The target was a BrnT family toxin from Archaea, possibly a single domain of the full protein. The site was a stretch of beta strands bordered by loops and helices, where aromatic and aliphatic side chains lay among many charged ones.

Target sequence: MVNWNNLDLEFDKHAFKHGIKDYEIEQIFKGKIYKRKIYFNKELRYQVIGEVFGKLMMVIAVPLGNDRLNVFSARMAPEYKEIYDNKAK

Starting design, a 94-residue minibinder: NEEEEFKQVQLEANKVMAEFLIDFKEKHGNNFDKEEVIKKGKEVIKSKEIQNIIKGLSKEDTLLVISVLEYAIDYFIDEPESVEEFKEFVKDFQ

This is the structural model for those sequences.
Amino acid sequence: MVNWNNLDLEFDKHAFKHGIKDYEIEQIFKGKIYKRKIYFNKELRYQVIGEVFGKLMMVIAVPLGNDRLNVFSARMAPEYKEIYDNKAK
Amino acid sequence: NEEEEFKQVQLEANKVMAEFLIDFKEKHGNNFDKEEVIKKGKEVIKSKEIQNIIKGLSKEDTLLVISVLEYAIDYFIDEPESVEEFKEFVKDFQ
Repeated sequence: MVNWNNLDLEFDKHAFKHGIKDYEIEQIFKGKIYKRKIYFNKELRYQVIGEVFGKLMMVIAVPLGNDRLNVFSARMAPEYKEIYDNKAK
Repeated sequence: NEEEEFKQVQLEANKVMAEFLIDFKEKHGNNFDKEEVIKKGKEVIKSKEIQNIIKGLSKEDTLLVISVLEYAIDYFIDEPESVEEFKEFVKDFQ
């Protein structure tokens, strides 16, 4: 089980291609988030939707065990606001 | 159980997108128009095949499945050799 209150993040080089900074990604996980297990092909990922500095963002990350995640993607995601408003905790 | 059902729906949708990306790469190689693969990938998302796969999902689960399909398109655009991963997935889906 991942301890979402004390995560250690790594970043794949592709995490930054949409201009989201590492400190913004770190900040996403400190607020209210919606998270779900998803699968890319057959590989488990976590999809995380959160808000930072008034901007809604989506992160896709690989769990590495020991409360570590490797972030593969982060982007602006205003289209998913309904999920965030209804489910984020 | 709902979570296992959601996973299976997601895997079925992933397979359809993987098959499209494999075929697209075969036809266009590495020198392709990014906007074309985005346009055609979105057409696959809206196709009857994908819509039939996801029709039983809640609106929220539907959006999550779609987000993963969109991510697969972006991943292919950045790394077209990812089709080898898609091929492995499709082969093992049997």

Binder helix 4 lay across the site, with helices 1 and 5 meeting the strand and loop around target Y39 to K42. All structures and changes in binding came from computational prediction, and none was measured in the lab. Every substitution was made in the binder, and each mutant was compared with the baseline, the best design up to that point.

With L64H, Y71L, A72I and F89T, predicted affinity fell. Binder L64 had rested against target R36, Y71 against target F40, I60 and S73, and F89 against target N41 and K42, while A72 only grazed target F40. The mutant could not be placed reliably, so its new contacts were unknown. Giving up two aromatic rings may have removed too much nonpolar contact.

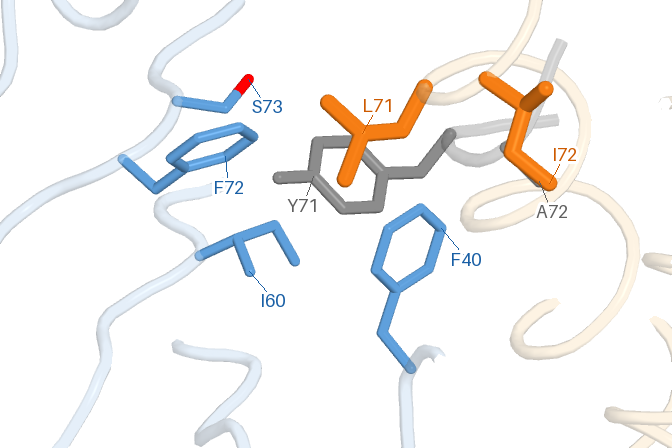
Y71L and A72I near target F40, I60, F72 and S73, with old side chains in gray, new ones in orange and target residues in blue. Throughout, dashed lines are the polar contacts of just the one model drawn; a bond that most other predictions lack is treated as absent in the text.

The mutant carrying L11H and D92E came out behind in the prediction. Both positions had met target K42, L11 in helix 1 through packing and D92 in helix 5 through a backbone hydrogen bond. No dependable binding mode emerged, but histidine may suit the lysine's hydrocarbon stem less well than leucine.

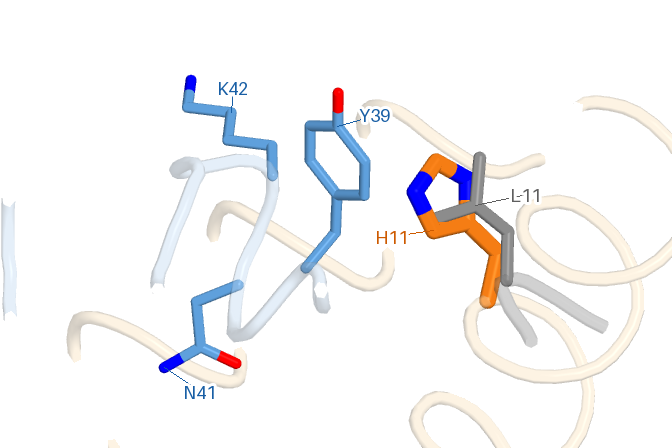
L11H beside target Y39, N41 and K42.

E60L, D61Y, D78T and E85D together were expected to give a much weaker binder. The first three removed acids along helix 4 that had formed salt bridges with target K87, R36 and K17, respectively; E85 had been peripheral. The modelled placement became uncertain, plausibly because those basic residues lost their partners.

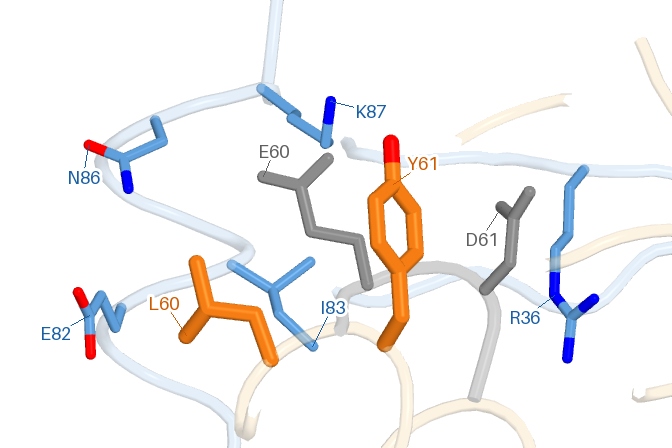
E60L and D61Y with target R36, E82, I83, N86 and K87.

Predicted affinity fell sharply with Q10R, E60R, L63D and E70Y. Binder Q10 had hydrogen-bonded to the backbone of target Y39, and E60 and E70 had paired with target K87 and R75. The new arrangement was unresolved, but R60 would face a like charge, and D63 would bring an acid where leucine had covered target Y80 and I83.

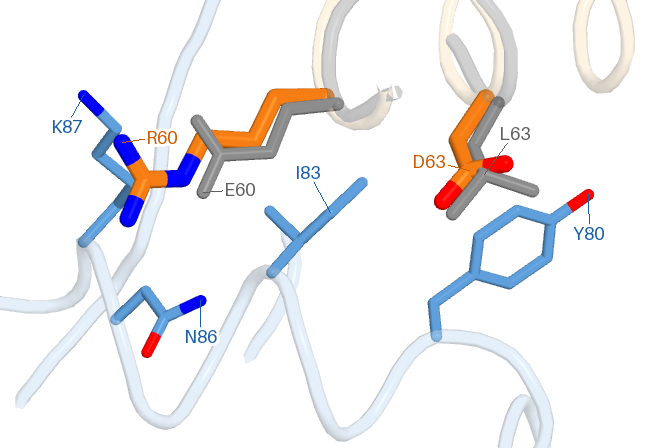
E60R and L63D, laid onto the earlier design's pose, near target Y80, I83, N86 and K87.

The combination of Q10W, E70D, E85N and F89Y finished far behind in the prediction. It too lacked a trustworthy pose. Tryptophan may have crowded target I38 and Y39, and the shorter acid at binder position 70 may have struggled to reach target R75.

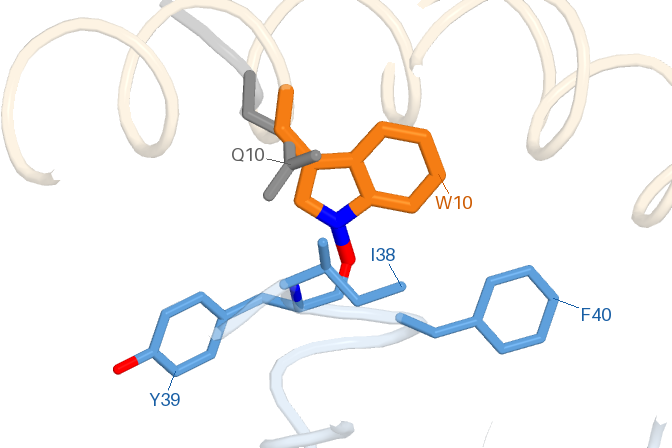
Q10W next to target I38, Y39 and F40.

With K7V, Q10I, Y75V and F86Q, predicted affinity rose greatly, and this mutant became the baseline. Binder V7 and I10 both lay against target Y39, though the hydrogen bond from position 10 was gone. V75 touched target F72 as well as F40, whereas Q86 hardly reached target F40 and N41. Elsewhere, binder Y71 gained target F72, A72 settled onto target F40, and N14 traded its bond to target Y39 for one to N41. Binder E3 and F6 loosened from target R36. A better overall fit around the target's aromatic residues was a possible explanation, with no single substitution identifiable as the cause.

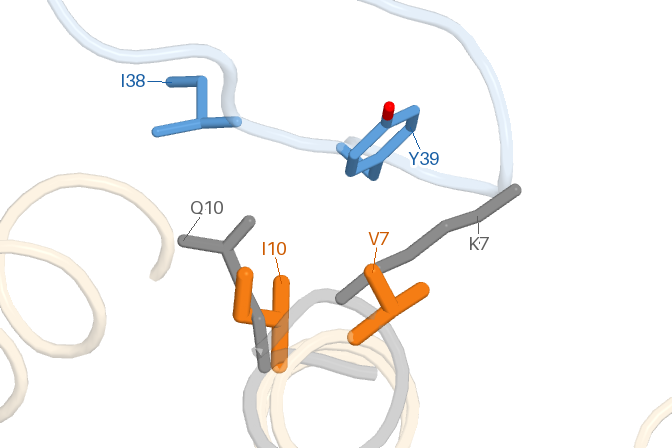
Q10I and K7V beside target I38 and Y39.

N14Q, E70W, I77V and D92L made for a much weaker predicted binder. Binder Q14 hydrogen-bonded to the backbone of target Y39 and N41, L92 leaned on target K42, and position 77 stayed out of contact. The clearest loss was at position 70, where tryptophan gave up the salt bridge to target R75 and found no lasting contact instead.

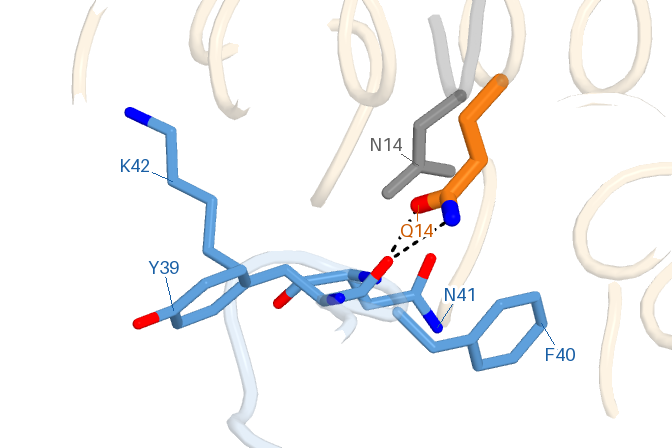
N14Q with target Y39, F40, N41 and K42.

For V7F with K59L, predicted affinity went down. Binder F7 met target Y39 as valine had, while L59 lost the lysine's faint contact with target E82. Binder L11 left target K42, N14 rearranged its hydrogen bonds, and E85 drew near the like-charged target E43. The larger ring may have shifted helix 1 unfavorably.

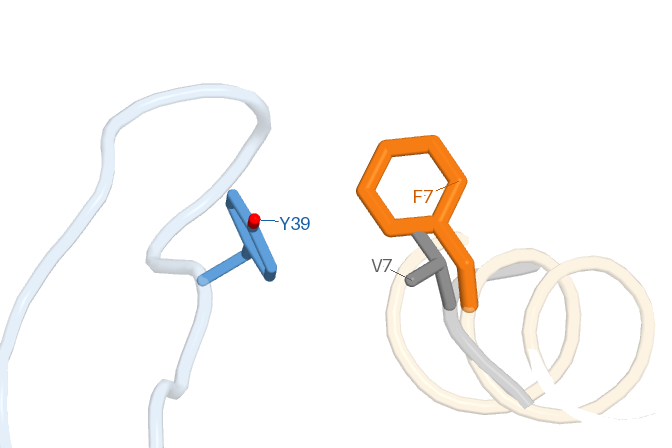
V7F against target Y39.

The mutant with F6Q, E60M, A72V and D78A came out far behind in the prediction. In this baseline, binder E60 bridged target R36 and K87 and hydrogen-bonded to target Y34; methionine kept only the contact with target I83. That lost polar network seemed the likeliest cause. Binder V72 still touched target F40, A78 touched target H14 and F72, and Q6 gave up only a marginal contact.

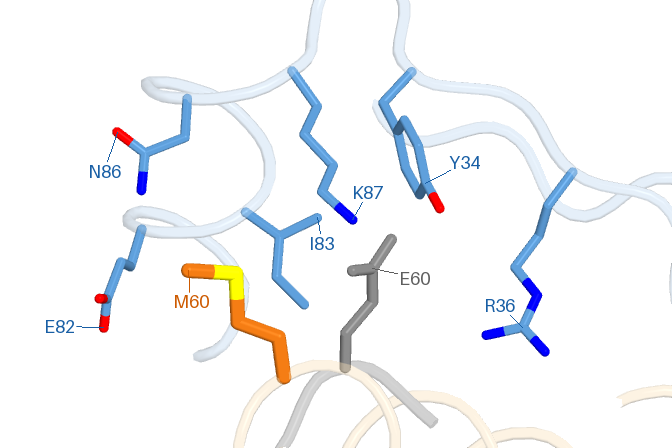
E60M among target Y34, R36, E82, I83, N86 and K87.

F6L, L11E, Y71L and E85P lowered predicted affinity. Binder Y71 had contacted target F40, R45, I60 and F72, with a hydrogen bond to R45, but leucine retained only F72. Binder E11 scarcely reached target K42 despite its opposite charge, N14 lost its bonds to target N41, and positions 6 and 85 remained peripheral. New contacts from binder L64, V68 and D74 apparently did not compensate.

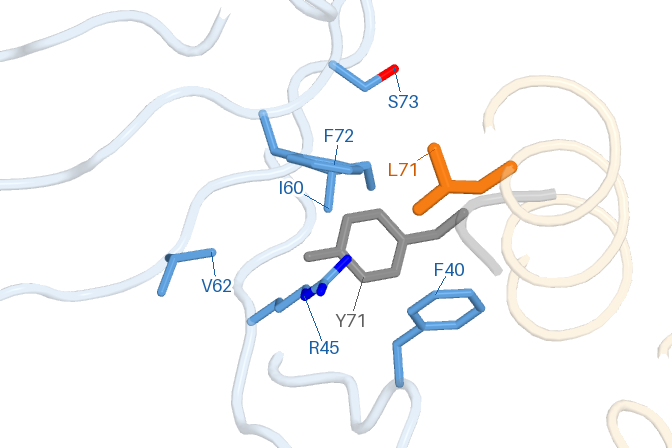
Y71L with target F40, R45, I60, V62, F72 and S73.

The mutant combining V7K, I10Q, N14Q and Q86F came out ahead in the prediction and was carried forward as the baseline. Three of these substitutions restored starting residues. Binder K7 stayed against target Y39, Q10 regained its bond to that residue's backbone, and Q14 bonded to the backbone of both target Y39 and N41. Glutamine amides are well suited to pairing with such exposed peptide groups. Binder F86 again covered target F40 and N41. In helix 4, S67 switched its hydrogen bond from target Q47 to Y80 and D74 gained one to target H18, although Y71 and V75 lost target F72. N14Q had also been in a mutant that fell far behind, so its own contribution remained uncertain.

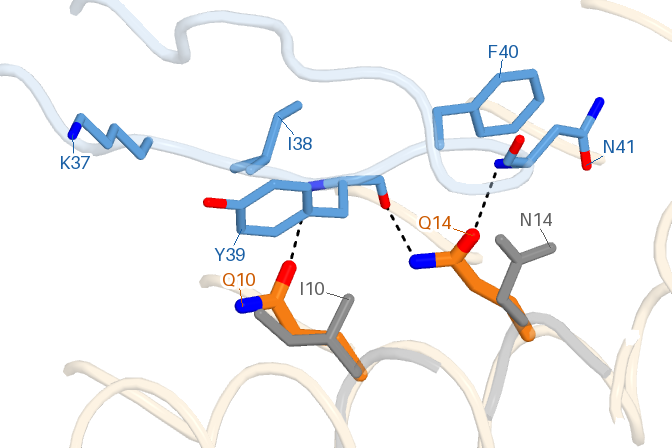
N14Q and I10Q along target K37, I38, Y39, F40 and N41.

Q10R, L11N, K59P and A72V were expected to weaken binding greatly. The old residues had supplied a hydrogen bond to target Y39, packing against target K42 and F40, and a salt bridge from binder K59 to target E82. No reliable complex was obtained. Proline would remove that bridge and might also distort helix 4.

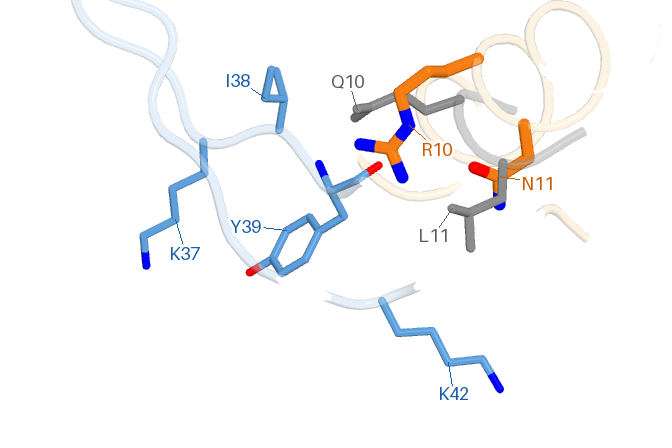
Q10R and L11N near target K37, I38, Y39 and K42.

With E60R, D74E, D78S and F89W, predicted affinity dropped steeply. The binder's position was left in doubt, but arginine would put positive charge between target R36 and K87. Both aspartates that had paired with target K17 were also altered, as was the ring lying against target N41 and K42.

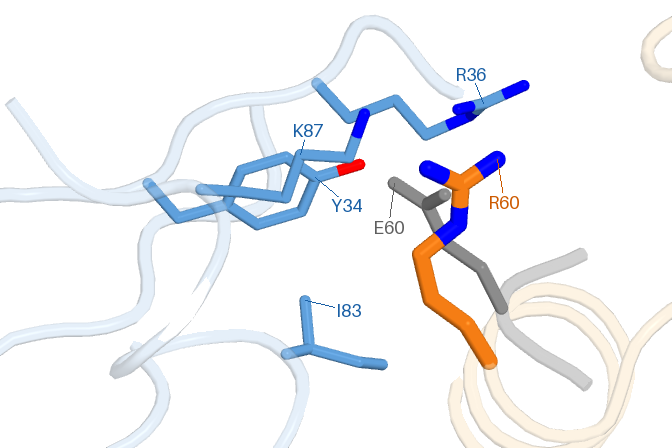
E60R with target Y34, R36, I83 and K87.

A much weaker binder was predicted for K7M, E60D, L63E and F93L. Binder K7 had touched target Y39, L63 had lain against target Y80, and F93 had only brushed target K42. Without a credible pose the cause stayed open. Aspartate kept the charge at position 60 but may have been too short to link target Y34, R36 and K87.

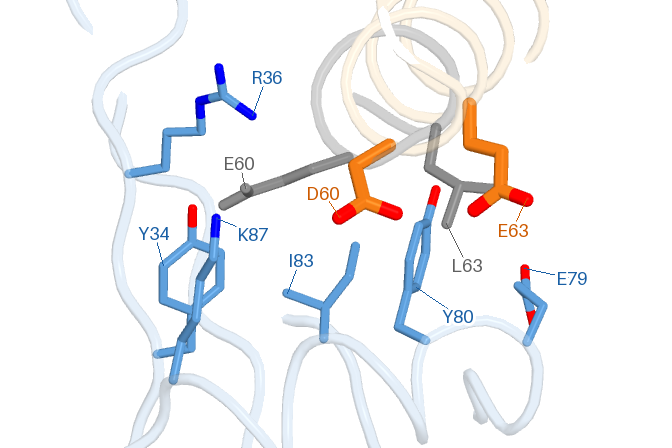
E60D and L63E near target Y34, R36, E79, Y80, I83 and K87.

L11K with E60L fell far behind in the prediction. The mutant had no well-defined placement. Leucine could make none of the polar bonds of binder E60, and K11 would set a positive charge beside target K42, so either substitution could have been responsible.

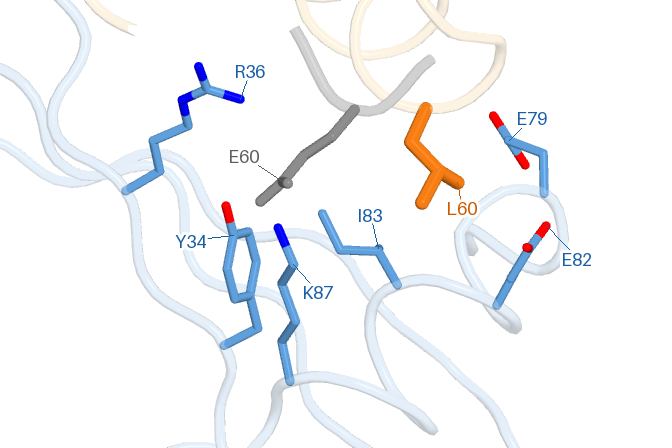
E60L among target Y34, R36, E79, E82, I83 and K87.

Predicted affinity declined with D78Q and F86H. Binder Q78 still touched target H14 and K17, but exchanged the salt bridge to K17 for a hydrogen bond to H14. Binder H86 bonded to target N41 at the expense of packing against target F40 and N41, and D74 lost its bond to target H18. The new hydrogen bonds seemed worth less than what they replaced.

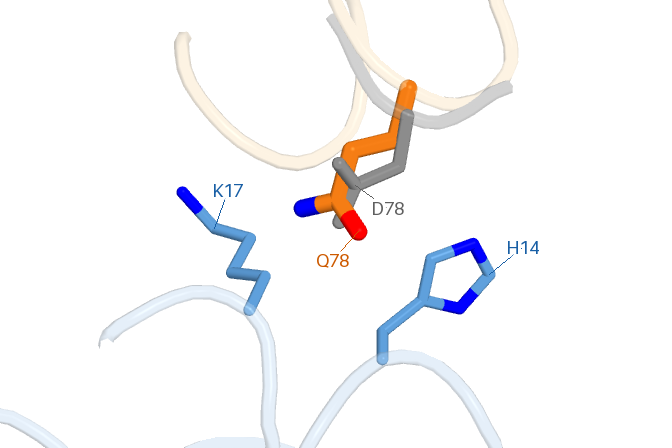
D78Q beside target H14 and K17.

E60Q, F86Y, F89Y and F93Y produced a far weaker binder in the prediction. Its orientation could not be established. Glutamine kept the length of binder E60 without the charge that had paired with target R36 and K87, and three added hydroxyls in helix 5 may have fitted poorly near target F40 to K42.

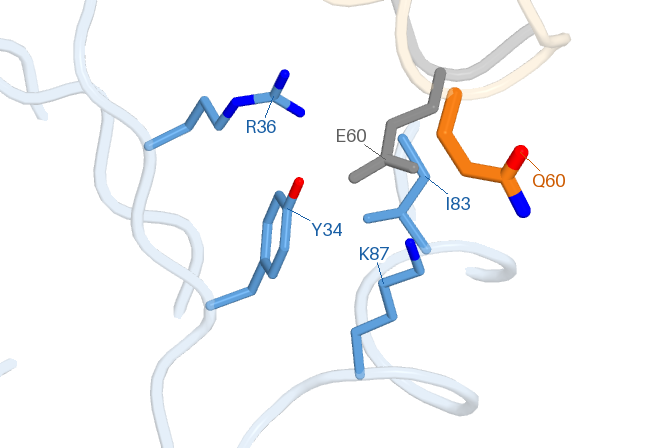
E60Q with target Y34, R36, I83 and K87.

With V75Y and E79R, predicted affinity rose, and both were kept. Binder Y75, the starting residue, reached target F72 as well as F40, where valine had lately touched only F40. In the loop after helix 4, binder E79 had simply rested on target H14; arginine kept that contact, hydrogen-bonded to it and formed a salt bridge with target D12. Wider aromatic contact and the new charge pair could both have helped.

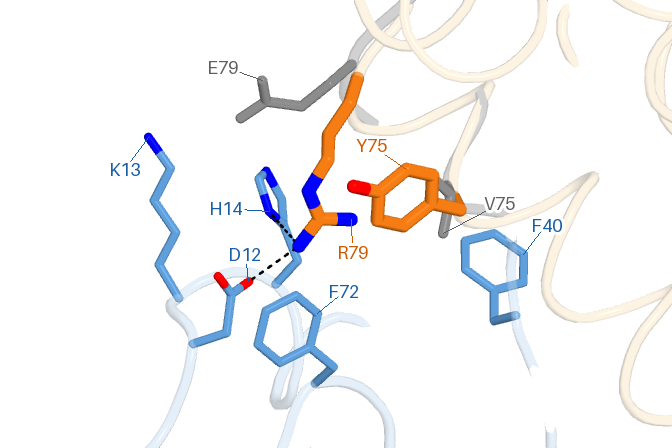
E79R and V75Y with target D12, K13, H14, F40 and F72.

This mutant was the best overall, with a confidently modelled interface and a predicted affinity far above that of the starting design. Because the other accepted substitutions had been reversed, it differed from the start only by N14Q and E79R.

Final design: NEEEEFKQVQLEAQKVMAEFLIDFKEKHGNNFDKEEVIKKGKEVIKSKEIQNIIKGLSKEDTLLVISVLEYAIDYFIDRPESVEEFKEFVKDFQ

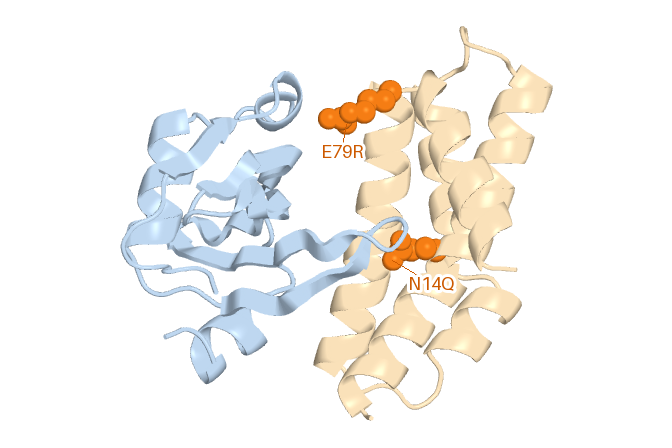
The whole final complex, with the target in pale blue, the binder in pale orange and side chains that differ from the start as orange spheres.

Since substitutions always came in groups, preferences at single positions remained inferences. The predictions favored a helix 4 with a largely nonpolar middle and acids matched to the target's basic residues. The most consistent signal was glutamate at binder position 60, linking target Y34, R36 and K87: every mutant replacing it, even with aspartate or glutamine, fell far behind. Binder D61, E70, D74 and D78 supplied further partners for target R36, R75 and K17, while K59 and R79 met the acidic target E82 and D12.

Between these charges, the favored design set binder L63 against target Y80, L64 and V68 against target I38, and Y71, a small A72, Y75 and F86 around target F40. Valine at 75 and glutamine at 86 were also compatible with a predicted gain. Along target Y39 to K42, the predictions favored glutamines at binder positions 10 and 14 for backbone hydrogen bonds, with L11 and F89 for packing. They argued against removing or shortening the acids at 60 and 70, neutralizing D78, shrinking Y71, making position 11 or 63 polar, and placing positive charges beside target R36, K42 or K87.